Antibody recognition of a FeoA-like domain

The target was a bacterial ferrous iron transporter FeoA-like domain-containing protein, or possibly one domain of it: MMPLSSVPPGKYRIAEIAGGRNFLMRLSNMGVLKGDMITVIKPAPGPVIIAKGQTRIGIGPGMANRIYVVPQA

The starting design was an antibody Fv: VH: QVQLVQSGAEVKKPGASVKVSCKAFGYTFTSHAIHWVRQAPGQGLEWVGWIIPYSGGTNYAQKFQGRVTMTRDTSISTAYMELSRLRSDDTAVYYCARLGNRYFGLDIWGQGTMVTVSS VL: DIQMTQSPSSVSASVGDRVTIACRASESISKYLNWYQQRPGKAPQLLIYAASKLESGVPSRFSGSGSGTDFTLTINSLQPEDFATYYCQQIESKTYTFGGGTKLEIK

Computed backbone of the complex, before any changes:
């Protein structure tokens, strides 16, 4: 698995989120959870833009470094 | 012509350090992670770690934690791996490899750098 | 760390033979497995990704299969240029792990 900040555009699954309770709550409030199937629309540099269904979510570099993904099987 | 070109062979004494360079050509250096993989003579491939050139973020195999440092200089599209406190079982060919766009395959490899550690 | 075990460690075969190489993961890695070919004196090259998908330019005599913990690489109708060492690699965890390799020798 690799950090979300390091991957090209494509389809991924969120495999792990590295952070404490406050960080996990921030992501959950944005609708970002372990196990989610996402599409990376705009990679780094800058905010990573993902799609989850019809919803677009902008993820800043610090947060994207702590979200680990694998290719969608 | 996408390629990774590594620095030349090194001969070191036990206890020394070595720094291997890996220069990228023909693609956007900051768009792909660089993995480092070593191979002792007659042995298999051993993953050392990766660096994300955009952020400088790294991850190391536990065996190398505390002895390896991976860095980069984005202005010259070059990744580096430094291994300290060398010992004879660090004798290996050290490869850099680019993380490709498909299933995290290492799709482009450098030619390898032979590092020999001998007393 | 996820350990990857390859078998056999070496195999001797003739041109035209069918060869099967096994790779086993210490825990399930789904299809998060890539195969590499390393010819003598050369850097490794990506051969198969996602357990079964051929990298561009790889001949159709190569195939991969498996999911979970048990994976195989098959070479149908072995050619002289297939004399190489083959490595599996898991990409499921944060730490990447290679199998020990299978050296294919031509009789």

Numbering is sequential along each chain and follows no antibody scheme. Antibody residues carry the prefix VH or VL, and all others belong to the target.

The site was largely nonpolar and rich in proline. It brought together the target's N-terminal loop from M1 to P9, the strand and tail from Y68 to A73, and a loop around P45. In the starting model, CDR-L3 formed backbone hydrogen bonds with M1, and VL K94 made a salt bridge with E16. CDR-H3 spanned the two terminal segments, CDR-L1 lay against V70 and P71, and CDR-H2 reached from M2 to G46. All structures described here were predicted by computation, and all outcomes were calculated from their interfaces rather than measured.

The first variant, VH F104→N in CDR-H3, ranked worse than the starting design. The phenylalanine had nestled among M1, M2, V7, Y12, V69, V70 and P71, a hydrophobic pocket formed where the two ends of the target met. Asparagine retained only P71. A short, polar amide was probably a poor substitute for the ring in such nonpolar surroundings.

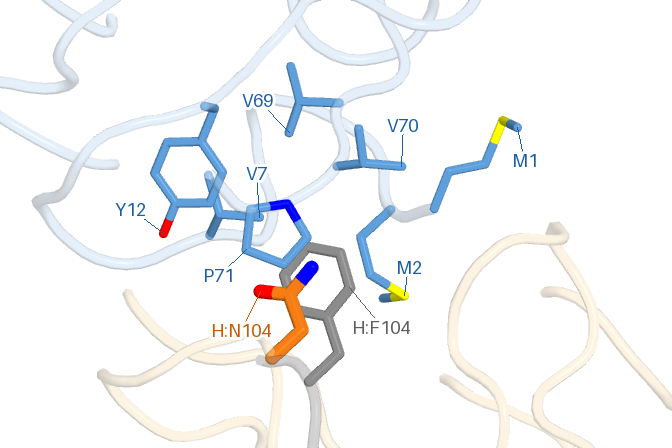
VH F104→N with target M1, M2, V7, Y12 and V69 to P71, showing the old side chain in gray, the new one in orange and target residues in blue. Here and below, any dashes link polar atoms that lie close in one sampled model; a bond that most other predictions lack is treated as absent in the text.

VH W50→Y in CDR-H2 reduced predicted binding. Tryptophan had covered both M2 and P3, whereas the smaller tyrosine reached only M2. Aromatic faces pack well against proline, so the loss of P3 may have mattered in this version of the interface.

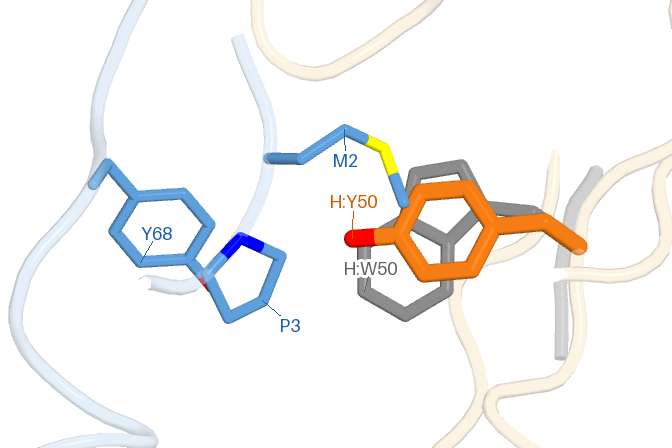
VH W50→Y beside target M2, P3 and Y68.

With VL I91→D in CDR-L3, the design ranked far worse. The backbone hydrogen bond to M1 survived, but the isoleucine's contact with P71 disappeared, as did a hydrogen bond from VL Y96 to M1. New VH contacts elsewhere did not compensate. The likely cost lay in exchanging nonpolar packing for a carboxylate, which is expensive to remove from water.

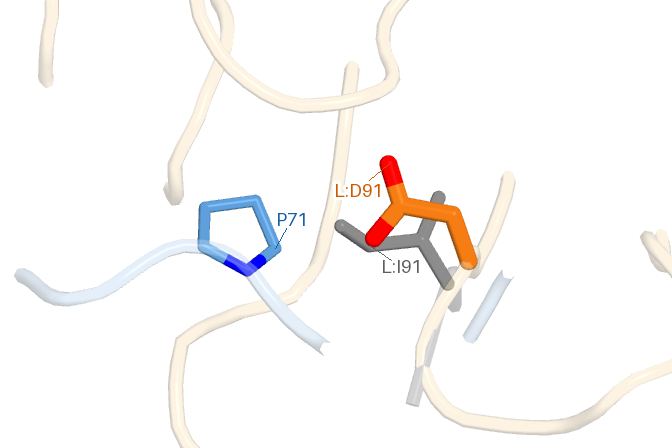
VL I91→D beside target P71.

VH W50→H, also made in the starting design, greatly reduced predicted binding. Histidine is smaller and more polar than the tryptophan that had rested on M2 and P3. However, the variant could not be placed reliably on the target, so there were no new contacts from which to explain the result.

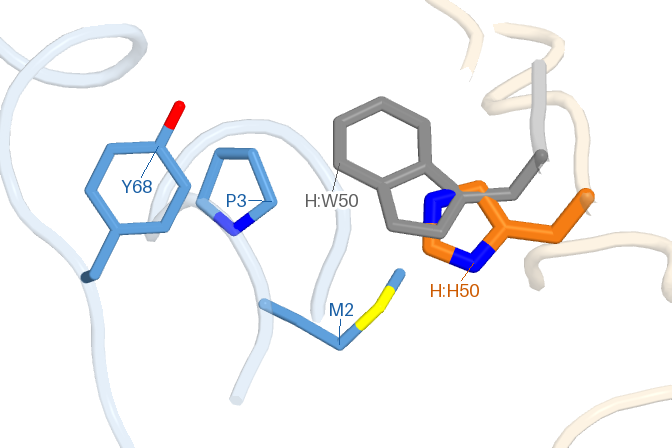
VH W50→H with target M2, P3 and Y68.

The CDR-H3 mutation VH Y103→K left predicted binding essentially unchanged. Tyrosine had lain against P71 and hydrogen-bonded to the backbone of Q72, while lysine only grazed P71. The neighbouring VH R102 gained a hydrogen bond to the backbone of P9, which may have offset the loss. The mutation was not kept.

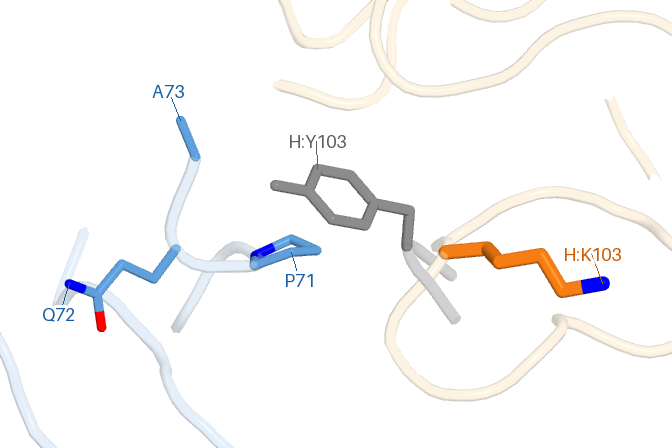
VH Y103→K near target P71, Q72 and A73.

VL Y32→F in CDR-L1 ranked worse than the starting design. The ring still rested on V70 and P71, but without the hydroxyl it made no hydrogen bond to the P71 backbone. The bond between VL Y96 and M1 was also lost. This suggested that the tyrosine was useful for combining nonpolar packing with a polar link to the target's main chain.

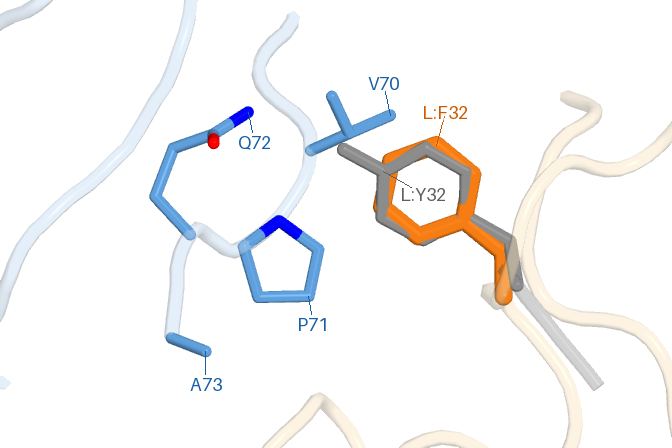
VL Y32→F alongside target V70, P71, Q72 and A73.

Predicted binding was reduced by VH F104→H. Histidine touched M2 and P71 but gave up the rest of the pocket that phenylalanine had occupied, including V7, Y12 and V69. A flat ring alone was apparently not enough, and size and hydrophobicity probably counted as well.

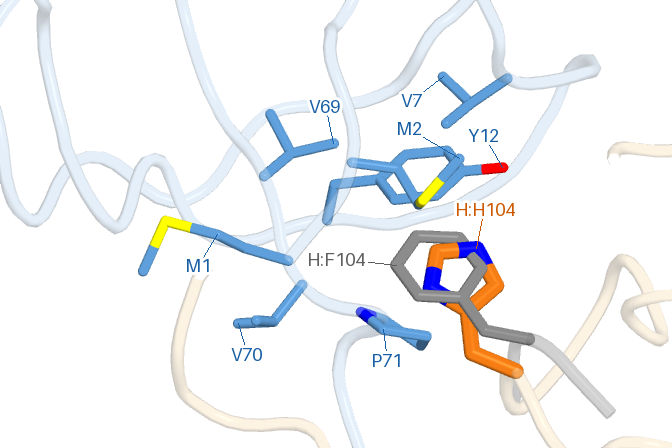
VH F104→H among target M1, M2, V7, Y12 and V69 to P71.

VH I52→S in CDR-H2 improved predicted binding. Isoleucine had packed against P3 and S6, whereas serine merely brushed S5 and S6. The gains appeared in CDR-H1, where VH S31 met P43 and hydrogen-bonded to the backbone of A44, and VH H32 met P8. Removing a bulky, branched side chain may have let that loop settle closer, outweighing the loss of the VL Y96 bond to M1 and of VL K94 packing against E16. This variant became the best design so far, and its serine was carried forward.

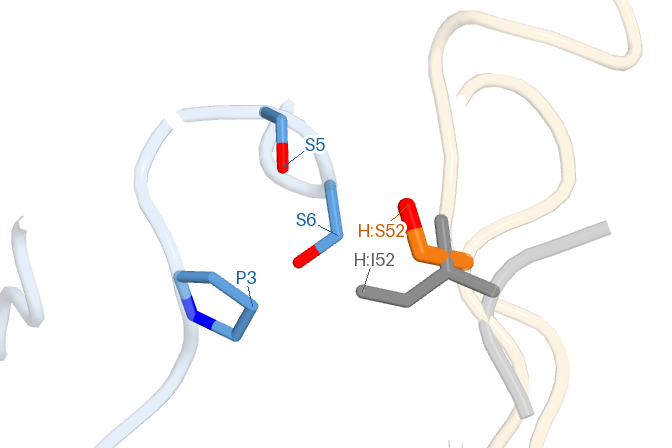
VH I52→S next to target P3, S5 and S6.

Against this new best design, VH Y54→L in CDR-H2 ranked worse. Tyrosine had stretched across A44, P45, G46 and P61 and formed a hydrogen bond with the G46 backbone. Leucine held only A44 and P45, and the recently gained contacts of VH S31 and VH H32 vanished. The tyrosine's reach and hydroxyl seemed to help anchor this whole edge of the interface.

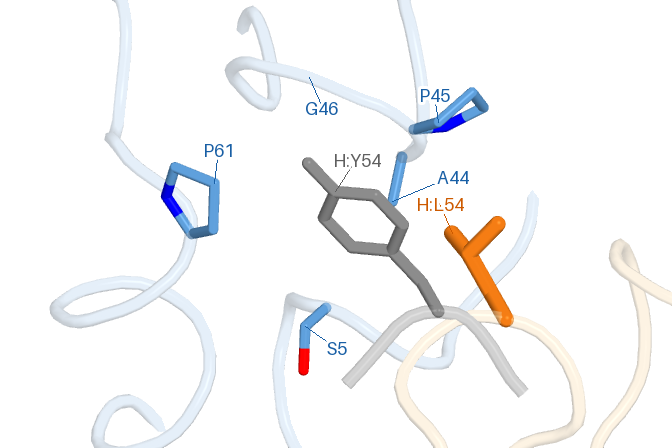
VH Y54→L with target S5, A44, P45, G46 and P61.

VH N101→I in CDR-H3 made no appreciable difference to predicted binding. Both side chains lay against P8, and no other contact changed. The position appeared to accept a polar or a nonpolar residue of about this size, and asparagine was retained.

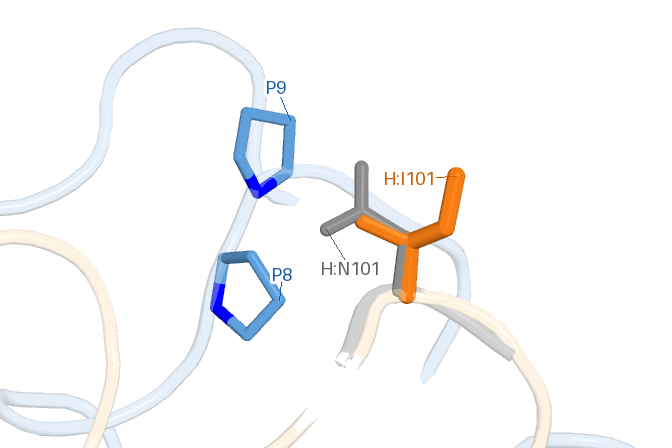
VH N101→I beside target P8 and P9.

The variant carrying VH F104→T ranked far worse than the best design so far. It yielded no dependable model of the complex, so its contacts could not be read. A small, branched, polar threonine would be unlikely to fill the pocket between M2 and P71, an inference consistent with the asparagine and histidine variants.

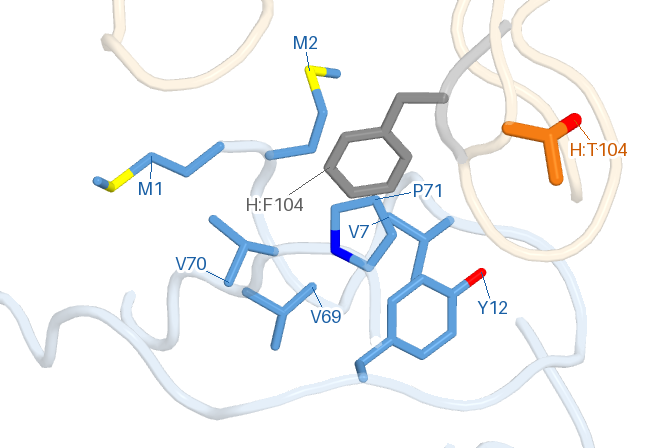
VH F104→T laid onto the earlier design's pose, with target M1, M2, V7, Y12 and V69 to P71.

Predicted binding improved with VH Y103→W. In the best design so far, the tyrosine had touched P71 and A73. Tryptophan lay against P71 and Q72, and elsewhere VH S52 gained a hydrogen bond to S6. The broader ring may have fitted the target's tail better, although its own packing could not be separated from the effect of that new bond. The design with both VH S52 and VH W103 became the best so far.

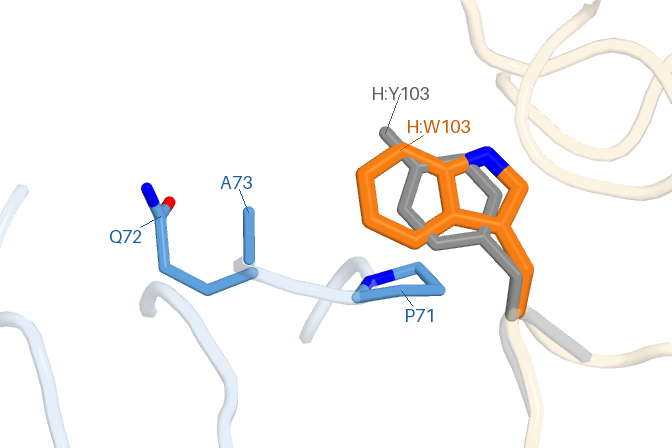
VH Y103→W alongside target P71, Q72 and A73.

In that design, VL Y96→K in CDR-L3 sharply reduced predicted binding. Lysine made a hydrogen bond to the M1 backbone but lost the tyrosine's packing against M2. Other contacts along the N-terminal loop also went, namely VH A33 with S6, VH L99 with V7 and VH N101 with P9. A flexible, charged side chain probably could not support the methionine as a ring had.

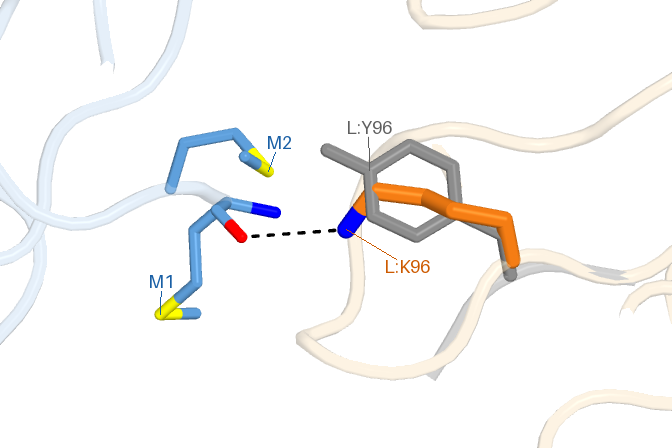
VL Y96→K next to target M1 and M2.

VH W50→H, now made alongside VH S52 and VH W103, ranked about level with the best design so far and was not kept. Histidine held M2 but not P3, and the bond from VH N101 to P9 was lost. In possible compensation, VH H35 packed against M2 and VH S52 against S6. The same mutation had been very costly in the starting design, so the need for tryptophan appeared to depend on the rest of the interface.

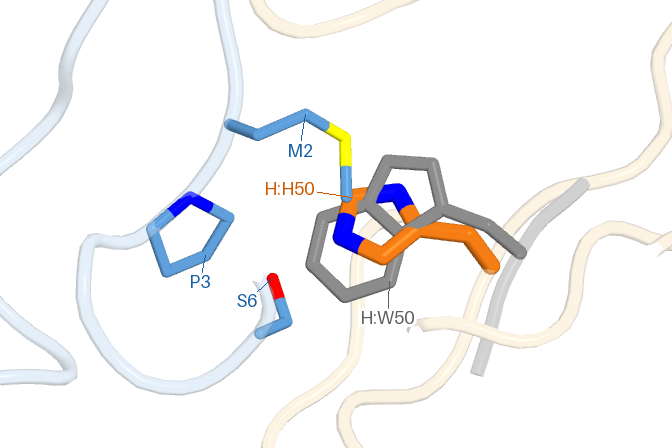
VH W50→H with target M2, P3 and S6.

VH L99→A in CDR-H3 caused a large reduction in predicted binding. Leucine had bridged M2 and V7, while alanine made no lasting contact with the target. More distant contacts with P9, P45 and Q72 were lost too. Trimming the side chain to a methyl group likely left a gap in the hydrophobic centre, beside VH F104.

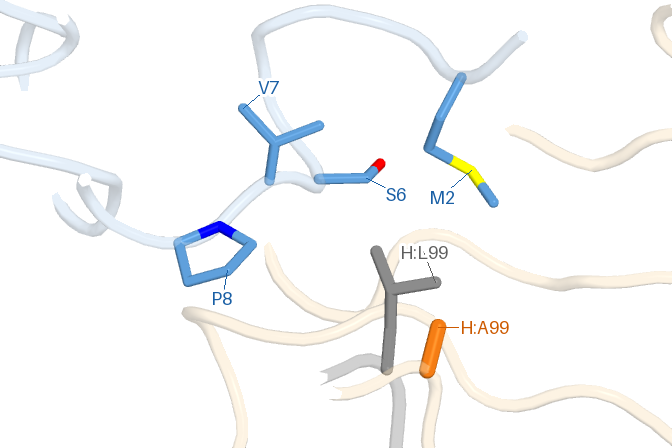
VH L99→A near target M2, S6, V7 and P8.

With VL Y96→F, predicted binding stayed about the same, and the tyrosine was retained. Phenylalanine preserved the packing against M2, although some VH contacts with S6, P43 and G46 dropped away. Taken with the lysine variant, this suggested that the ring mattered here and the hydroxyl was dispensable.

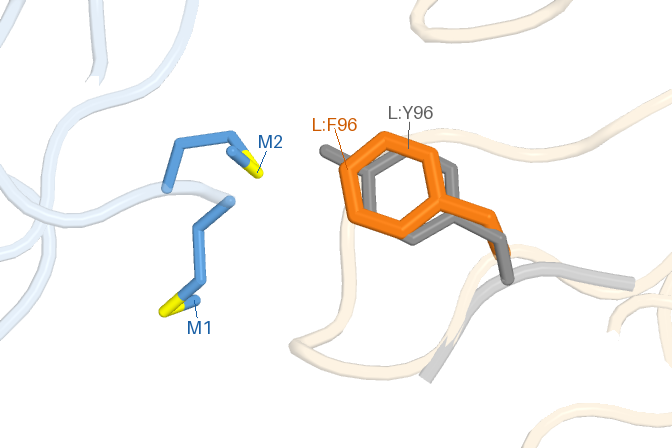
VL Y96→F beside target M1 and M2.

The best design overall carried VH I52→S and VH Y103→W and ranked better than the start, with an interface predicted at moderate confidence: VH: QVQLVQSGAEVKKPGASVKVSCKAFGYTFTSHAIHWVRQAPGQGLEWVGWISPYSGGTNYAQKFQGRVTMTRDTSISTAYMELSRLRSDDTAVYYCARLGNRWFGLDIWGQGTMVTVSS VL: DIQMTQSPSSVSASVGDRVTIACRASESISKYLNWYQQRPGKAPQLLIYAASKLESGVPSRFSGSGSGTDFTLTINSLQPEDFATYYCQQIESKTYTFGGGTKLEIK

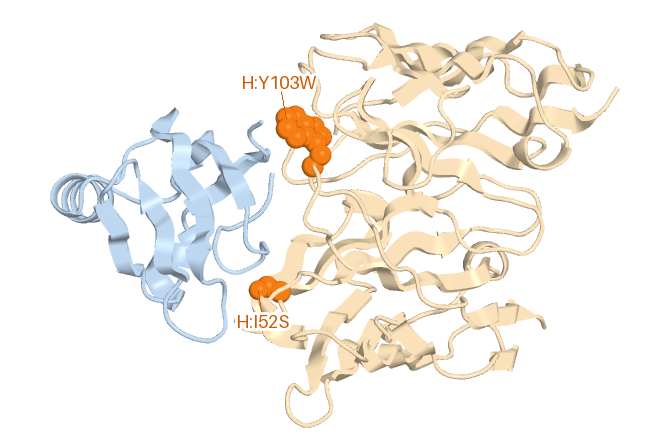
The whole final complex, with the target in pale blue, the antibody in pale orange and the side chains from VH I52→S and VH Y103→W as orange spheres.

Against this target, the predictions favored a well-filled hydrophobic centre around M2, V7 and P71. That meant phenylalanine at VH 104, substantial aliphatic side chains at VH 99 and VL 91, and tyrosine or phenylalanine at VL 96. Around the centre, they favored tyrosines at VL 32 and VH 54, able both to pack and to hydrogen-bond with the target backbone, together with a small serine at VH 52 and a broad tryptophan at VH 103. VH 101 accepted asparagine or isoleucine. Tryptophan was the safer choice at VH 50, where histidine was tolerated only in the improved design. The changes to avoid, by these predictions, were shrinking the central side chains, making them polar or charged, and removing the tyrosines that held the backbone at G46 and P71.